Student: The target is a MarR family transcriptional regulator from Rhodanobacteraceae, the negative regulator of the multidrug operon emrRAB.

Target sequence: MSSLKPCVDALYEGVDSVAGRIPEMPRSEVLLVRLLMLTAGALLRDFESKLKPHGMNDSDFRTLMMLYCAEDGSATPGELCLLAEQKPTNMTRIANALAKRDFISRSHATHDRRQVLLRITAAGRRFVSKLLPPMFPPLVASFACFSPAERTTFERLLKKLALHIDSVDTDACP

Starting minibinder: MDFIRRVLDRFKRKSHSDDREDLFLAILAGLFLIDEAIRSPGVSPGEIEELIRLFRRMVRRYEELQ

Co-folded model of the target and the binder:
């Protein structure tokens, strides 16, 4: 069901049809933008599918990783919502899921008993440390269609584009 | 203490670590955290700069340990 071929075919058909009627339409740039967006979405969905056997979705994983990175392994739900752009109700769901698996614990902040504090547990830290390395081979496989030279060129061109976009401000006055 | 400040503190402490395996895991987790921070409207450009600076120190430390 997750085949991209029909989407890519439709993209080319649609862009080619428009280009035939509007010659000044930047065909190459439009195709590049749409291909990049389709590919990024596919890679994210693939990553999420690799988390599923571990009983985890992307938002749960990201929350656990944020806690892992903090000096004391802790954060309030509000801090996590702000960083991850999550709604309070979704953060409650995430916290419940992680706590049920003993990956986090709840307590009250030392100076404010009304403030809930979420903290990664030893079990949560072990889960993170064991999860990350096995996810590398599937990532390598995602790029196996490229020769080493093609992968190097692709990396270089992506970096060039990203840095160029970061510097572009000339179109602010159309 | 702001959450980003606590992350910066951890990165700084890890940049002095002698445990190569622990530092490797900190670097991997740090990549995920920085990606989240860059996309977040709640994190200032200055905070992102400091995250990157300390992340680079962790990487240099990792390379020194062989």
């Amino acid at each position: 069901m997750s085949s991209l071929k029909p989407c890519v075919d439709a993209l080319y058909e649609g862009v080619d049809s428009v280009a035939g009627r509007i010659p000044e339409m930047p065909r190459s740039e439009v195709l590049l933008v749409r291909l990049l967006m389709l590919t990024a979405g596919a890679l994210l969905r693939d990553f999420e599918s690799k988390l599923k056997p571990h009983g985890m979705n992307d938002s749960d994983f990201r929350t656990l990783m944020m806690l892992y990175c903090a000096e004391d392994g802790s954060a309030t739900p509000g801090e996590l919502c702000l960083l991850a752009e999550q709604k309070p109700t979704n953060m409650t769901r995430i916290a419940n899921a992680l706590a049920k698996r003993d990956f986090i614990s709840r307590s009250h902040a030392t100076h404010d008993r009304r403030q809930v504090l979420l903290r990664i547990t030893a079990a949560g830290r072990r889960f993170v440390s064991k999860l990350l390395p096995p996810m590398f081979p599937p990532l390598v496989a995602s790029f196996a269609c490229f020769s080493p030279a093609e992968r190097t060129t692709f990396e270089r061109l992506l970096k060039k584009l990203a840095l160029h976009i970061d510097s572009v401000d000339t179109d602010a006055c159309p | 203490m702001d959450f980003i400040r606590r992350v910066l503190d951890r990165f700084k402490r890890k940049s002095h670590s002698d445990d190569r395996e622990d530092l490797f895991l900190a670097i991997l987790a740090g990549l995920f955290l920085i990606d989240e921070a860059i996309r977040s409207p709640g994190v200032s450009p200055g905070e992102i700069e400091e995250l990157i600076r300390l992340f680079r120190r962790m990487v240099r430390r990792y390379e020194e340990l062989q």

All structures and binding outcomes here come from computation, not experiment.

What does asparagine in place of Arg6, in the binder's first helix, do?

Tutor: It scores far below the starting design, our baseline. Arg6 forms salt bridges with target Asp72 and Glu79 and hydrogen bonds to the backbone of Glu71 and Ser74. The mutant has no reliable pose, but a short, neutral side chain probably serves this acidic patch poorly.

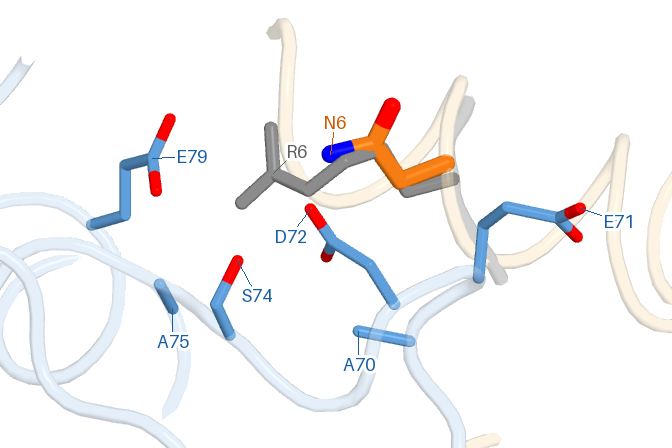
Asparagine (orange) in place of Arg6 (gray), with target residues in blue, including Asp72 and Glu79. The close-ups each come from a single predicted structure, whose polar contacts are dashed; a bond that most other predictions lack is treated as absent in the text.

Student: And phenylalanine in place of Ser40, in the loop after the binder's second helix?

Tutor: That is predicted to be very harmful. Serine hydrogen bonds to the backbone of target Leu82 and Leu83. A phenyl ring cannot do that and may be too bulky, though its placement is uncertain.

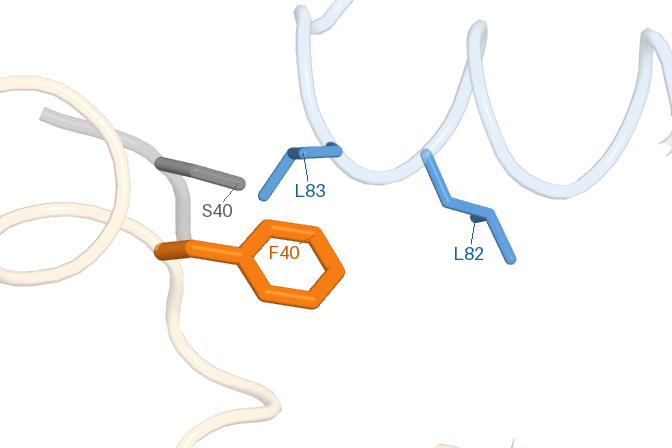
Phenylalanine in place of Ser40, beside target Leu82 and Leu83.

Student: What about arginine in place of Leu28 and tryptophan in place of Ala29, on the second helix?

Tutor: The pair is computed to be highly unfavorable. Leu28 lies against target Leu132 and Phe136, and Ala29 against target Tyr68. No dependable complex emerges; buried charge, crowding or both could be responsible.

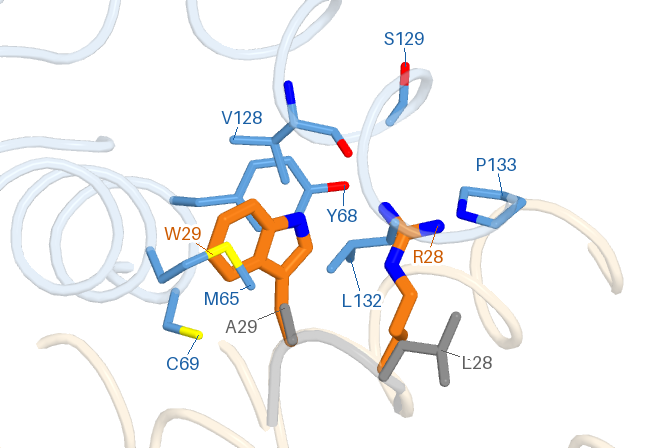
Arginine in place of Leu28 and tryptophan in place of Ala29, overlaid on the baseline pose near target Tyr68 and Leu132.

Student: Suppose the binder has glutamate in place of Arg6, alanine in place of Val7, lysine in place of Asp9 and valine in place of Leu25?

Tutor: It is predicted to bind much worse. The original residues meet the target's acidic patch, Cys69, Glu71 and Ser129, respectively, while the new contacts are unresolved. Repulsion at Glu6 is plausible, but no substitution can be singled out.

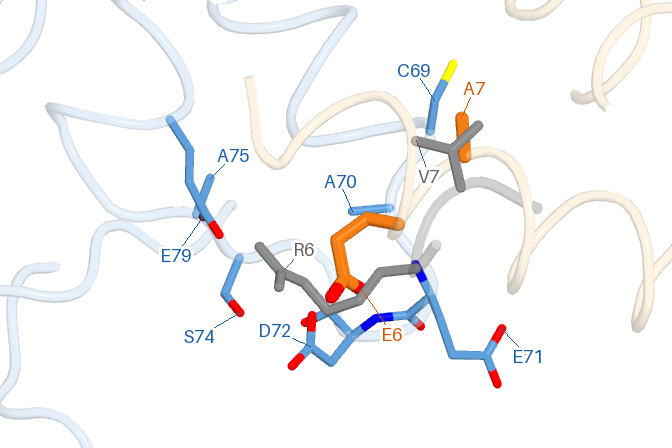
Glutamate in place of Arg6 and alanine in place of Val7, overlaid on the baseline pose near target Cys69, Asp72 and Glu79.

Student: How does glycine in place of Val7 fare alone?

Tutor: It scores far below the baseline, with no clear docking. Valine touches target Cys69. Glycine removes that side chain and may also loosen the binder's first helix.

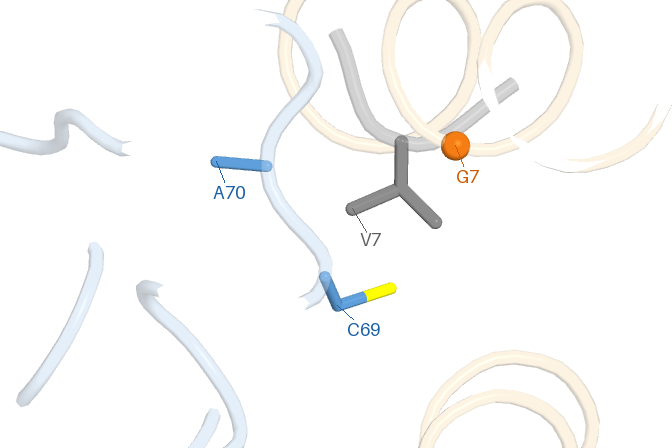
Glycine in place of Val7, near target Cys69 and Ala70.

Student: Asparagine in place of Asp9, with tyrosine in place of Leu25?

Tutor: Together they are predicted to be deleterious. The original residues touch target Glu71 and Ser129, respectively. Without a trustworthy mutant pose, the contacts leave the decline unexplained.

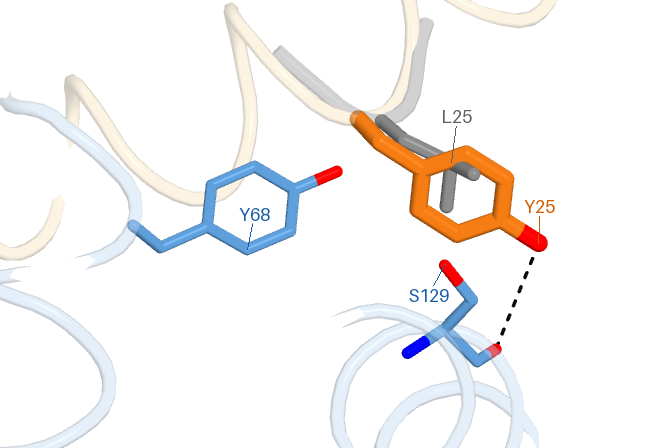
Tyrosine in place of Leu25, near target Tyr68 and Ser129.

Student: What about asparagine in place of Met1, at the binder's tip?

Tutor: That mutant is predicted to bind worse and cannot be placed reliably. Met1 only grazes target Glu79, so its contacts offer little explanation.

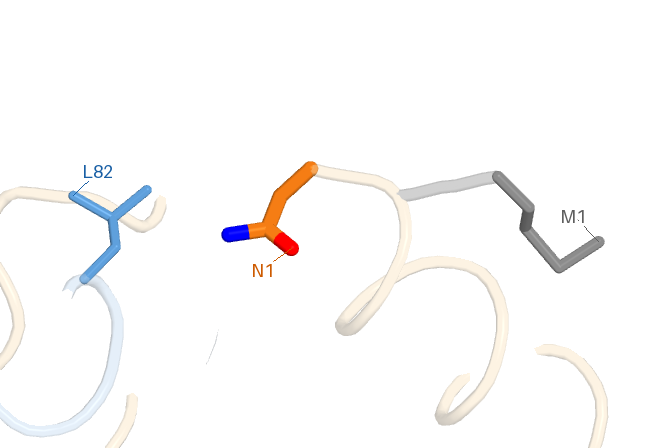
Asparagine in place of Met1, overlaid on the baseline pose near target Leu82.

Student: And leucine in place of Ala37, in the second helix?

Tutor: It is predicted to be neutral and is not kept. Either residue just brushes target Leu83. A few contacts disappear elsewhere, including binder Val7 against target Cys69, without evident cost.

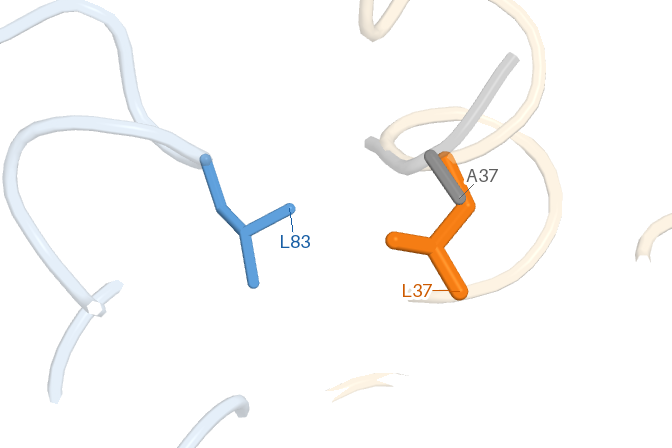
Leucine in place of Ala37, beside target Leu83.

Student: Methionine in place of Arg10, on the first helix, plus valine in place of Ala29?

Tutor: This is computed to be strongly unfavorable, and the pose is uncertain. Arg10 lies along target Cys69 to Glu71 and hydrogen bonds to the backbone of Tyr68. Losing that bond could matter, as could a branched side chain at binder position 29.

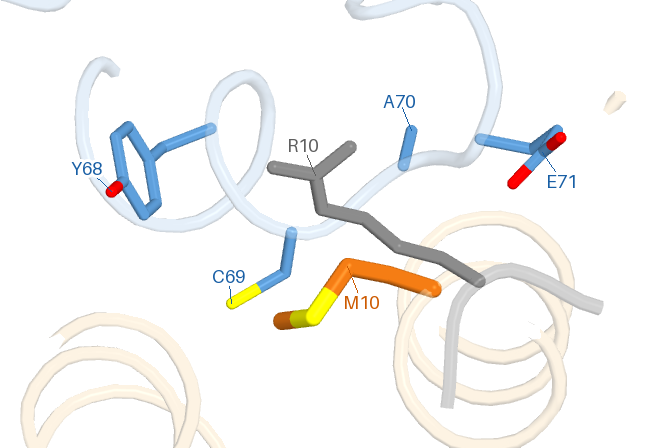
Methionine in place of Arg10, overlaid on the baseline pose along target Tyr68 to Glu71.

Student: What does isoleucine in place of Leu25 do?

Tutor: It scores far above the starting design and becomes the baseline. Leucine rests on target Ser129, whereas isoleucine also reaches Tyr68 and Pro133. Binder Phe24 gains contact with target Pro133, and binder Glu36 packs against target Arg62. Since leucine and isoleucine are the same size, shape probably explains the gain.

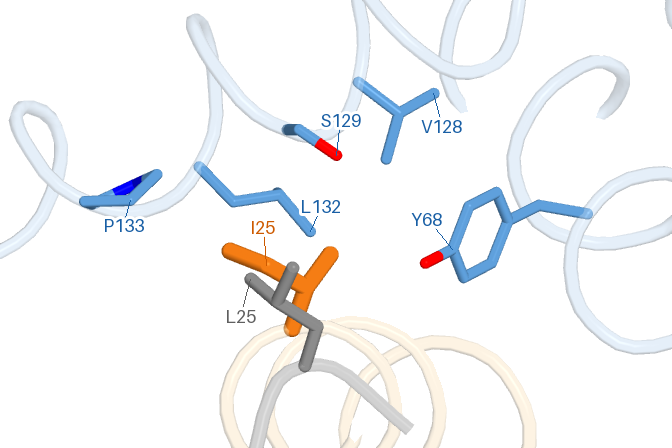
Isoleucine in place of Leu25, among target Tyr68, Ser129 and Pro133.

Student: How about serine in place of Glu36, on the second helix?

Tutor: It is predicted to be harmless, though it is not carried forward. Glutamate's salt bridge to target Arg62 goes, and serine hardly reaches the target. Binder Asp35 pairs with Arg62 instead, which may compensate.

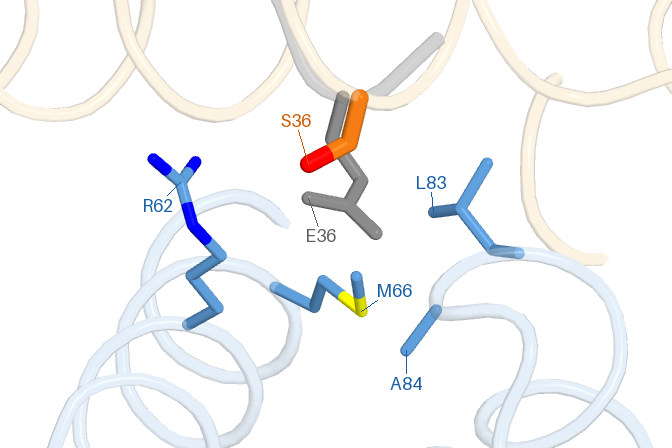
Serine in place of Glu36, near target Arg62, Met66 and Leu83.

Student: And glutamate in place of Arg6, by itself?

Tutor: The mutant is predicted to bind far worse. No convincing pose remains, but an acid replacing the partner of target Asp72 and Glu79 likely turns attraction into repulsion.

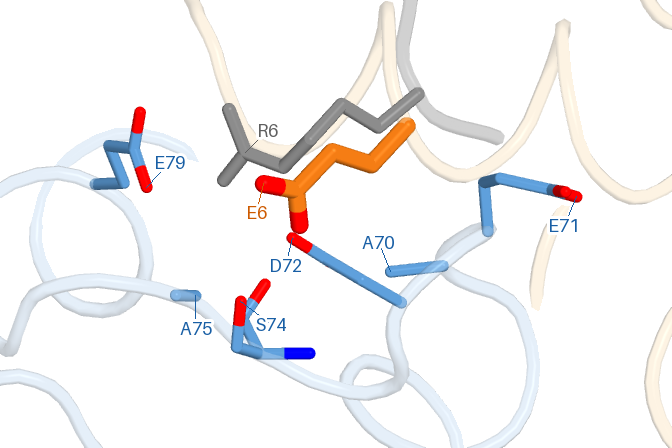
Glutamate in place of Arg6, overlaid on the baseline pose near target Asp72 and Glu79.

Student: Aspartate in place of Val7, with valine in place of the loop residue Pro41?

Tutor: That combination is predicted to be severely deleterious. Val7 touches target Cys69 and Pro41 touches target Glu85; their replacements cannot be positioned with confidence. Another acid near the target's acidic loop is suspect, but either substitution could contribute.

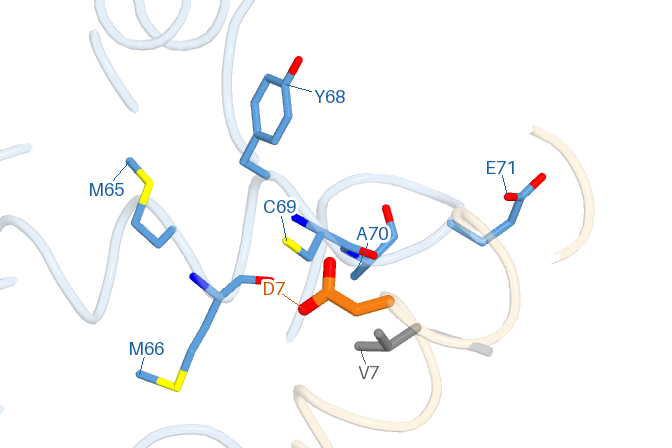
Aspartate in place of Val7, overlaid on the baseline pose near target Cys69 and Glu71.

Student: What happens with tyrosine in place of Ala29?

Tutor: It scores far below the baseline and yields no settled complex. Alanine's methyl group sits against target Tyr68, where there is probably no room for a ring.

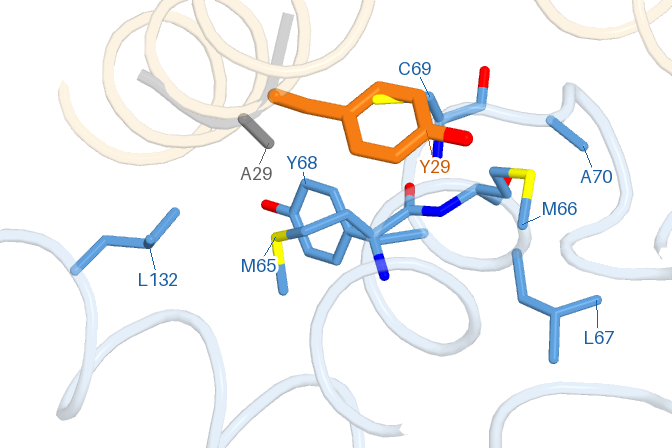
Tyrosine in place of Ala29, overlaid on the baseline pose near target Met65, Tyr68 and Cys69.

Student: Consider leucine in place of Phe3, lysine in place of Arg6, phenylalanine in place of Arg10 and serine in place of Pro41. How do they fare?

Tutor: The set is predicted to be beneficial, and all four enter the baseline. On the first helix, Leu3 keeps most of phenylalanine's contacts, trading target Ala70 for Leu80. Lys6 retains the salt bridge to target Asp72 and bonds with Ser74, but loses the bridge to Glu79. Phe10 gives up arginine's hydrogen bonds and lies along target Tyr68 to Glu71. Ser41 hydrogen bonds to target Glu85, which proline simply rests against. Better nonpolar fit with a preserved positive charge may explain the gain, but no single substitution earns the credit.

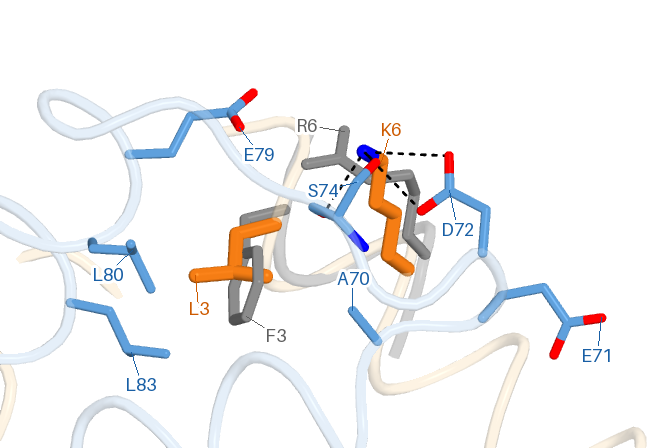
Leucine in place of Phe3 and lysine in place of Arg6, near target Asp72, Ser74, Glu79 and Leu80.

Student: What about methionine in place of Phe32, midway along the second helix?

Tutor: It is computed to be unfavorable. The ring nestles among target Phe47, Phe61, Leu132 and Phe136. Methionine keeps the first two and adds Met65, but loses the others, and binder Leu31 also leaves target Phe136. This largely aromatic pocket seems to prefer a broad ring.

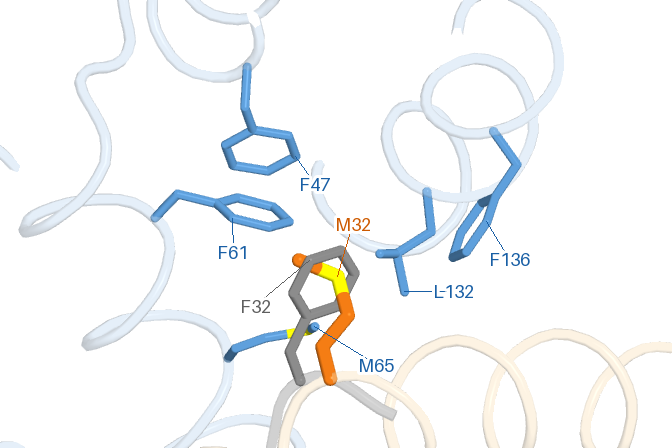
Methionine in place of Phe32, among target Phe47, Phe61, Met65, Leu132 and Phe136.

Student: Glutamate in place of Lys6, leucine in place of Phe10, alanine in place of Val43 and lysine in place of Ile48?

Tutor: This mutant is predicted to bind much worse, and its pose is unreliable. Val43, in the loop, only skims target Leu83, and Ile48, in the third helix, has no consistent contact. Glu6 facing target Asp72 is the likeliest cause, given glutamate's earlier result alone, though losing the Phe10 ring or disturbing the fold could contribute.

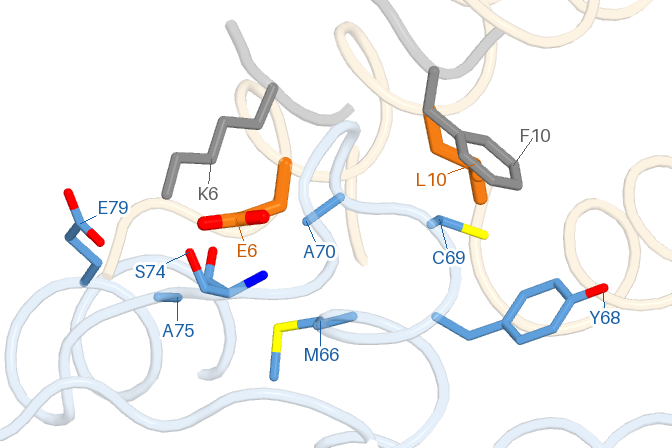
Glutamate in place of Lys6 and leucine in place of Phe10, overlaid on the baseline pose near target Tyr68, Ser74 and Glu79.

Student: And proline in place of Ser41, with histidine in place of its loop neighbor Gly42?

Tutor: The pair is predicted to be helpful and joins the baseline. Proline again rests on target Glu85, giving up serine's hydrogen bonds, and histidine reaches target Leu82, where glycine has no lasting contact. Binder Ile4 and Glu36 gain contact with target Leu83 as binder Ser40 loses it. The added packing may help, but the two substitutions cannot be separated.

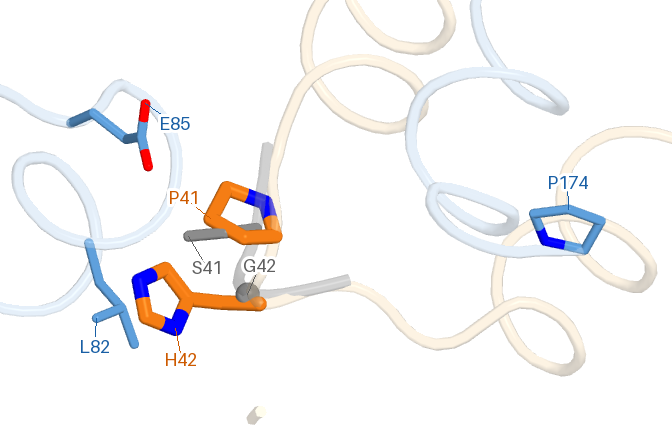
Proline in place of Ser41 and histidine in place of Gly42, near target Leu82 and Glu85.

Student: What about histidine in place of Met1, arginine in place of Asp2, aspartate in place of Glu36 and serine in place of Pro41?

Tutor: It scores about level with the baseline, which stays. Arg2 turns a like-charge encounter with target Glu79 into a salt bridge, while His1 loses methionine's packing against target Leu82 and Leu83. Asp36 still pairs with target Arg62, and Ser41 hydrogen bonds to target Glu85. Gains and losses may cancel.

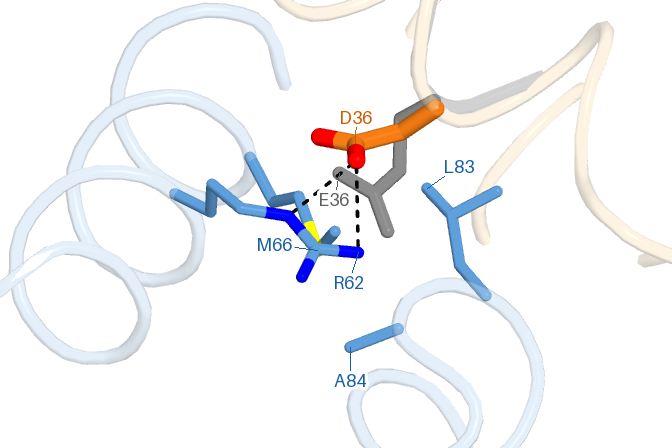
Aspartate in place of Glu36, near target Arg62 and Met66.

Student: Which design comes out best overall?

Tutor: The one with leucine in place of Phe3, lysine in place of Arg6, phenylalanine in place of Arg10, isoleucine in place of Leu25 and histidine in place of Gly42. It scores far above the start, with a confidently predicted interface.

Its sequence: MDLIRKVLDFFKRKSHSDDREDLFIAILAGLFLIDEAIRSPHVSPGEIEELIRLFRRMVRRYEELQ

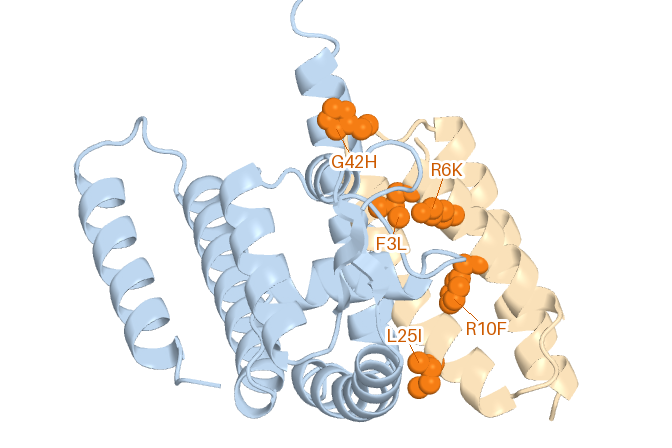
The final complex, with the target pale blue, the binder pale orange and side chains differing from the start as orange spheres.

Student: So what does this target want from a binder?

Tutor: On the first helix, the predictions favor a long, positive side chain at position 6, facing target Asp72, with nonpolar packing from Leu3, Val7 and Phe10, although the evidence for Leu3 and Phe10 comes only from a combination. On the second, they favor isoleucine at 25 against target Tyr68 and Pro133, a small alanine at 29, and an aromatic ring at 32 in the target's phenylalanine-rich pocket, flanked by binder Leu28 and Leu33. In the loop, they favor Pro41 together with His42, beside target Glu85 and Leu82.

Binder positions 36 and 37 look more tolerant, though an acid pairs with target Arg62 in every variant at 36. The predictions disfavor glutamate or asparagine at 6, glycine at 7, methionine at 32, and bulky rings at 29 or 40.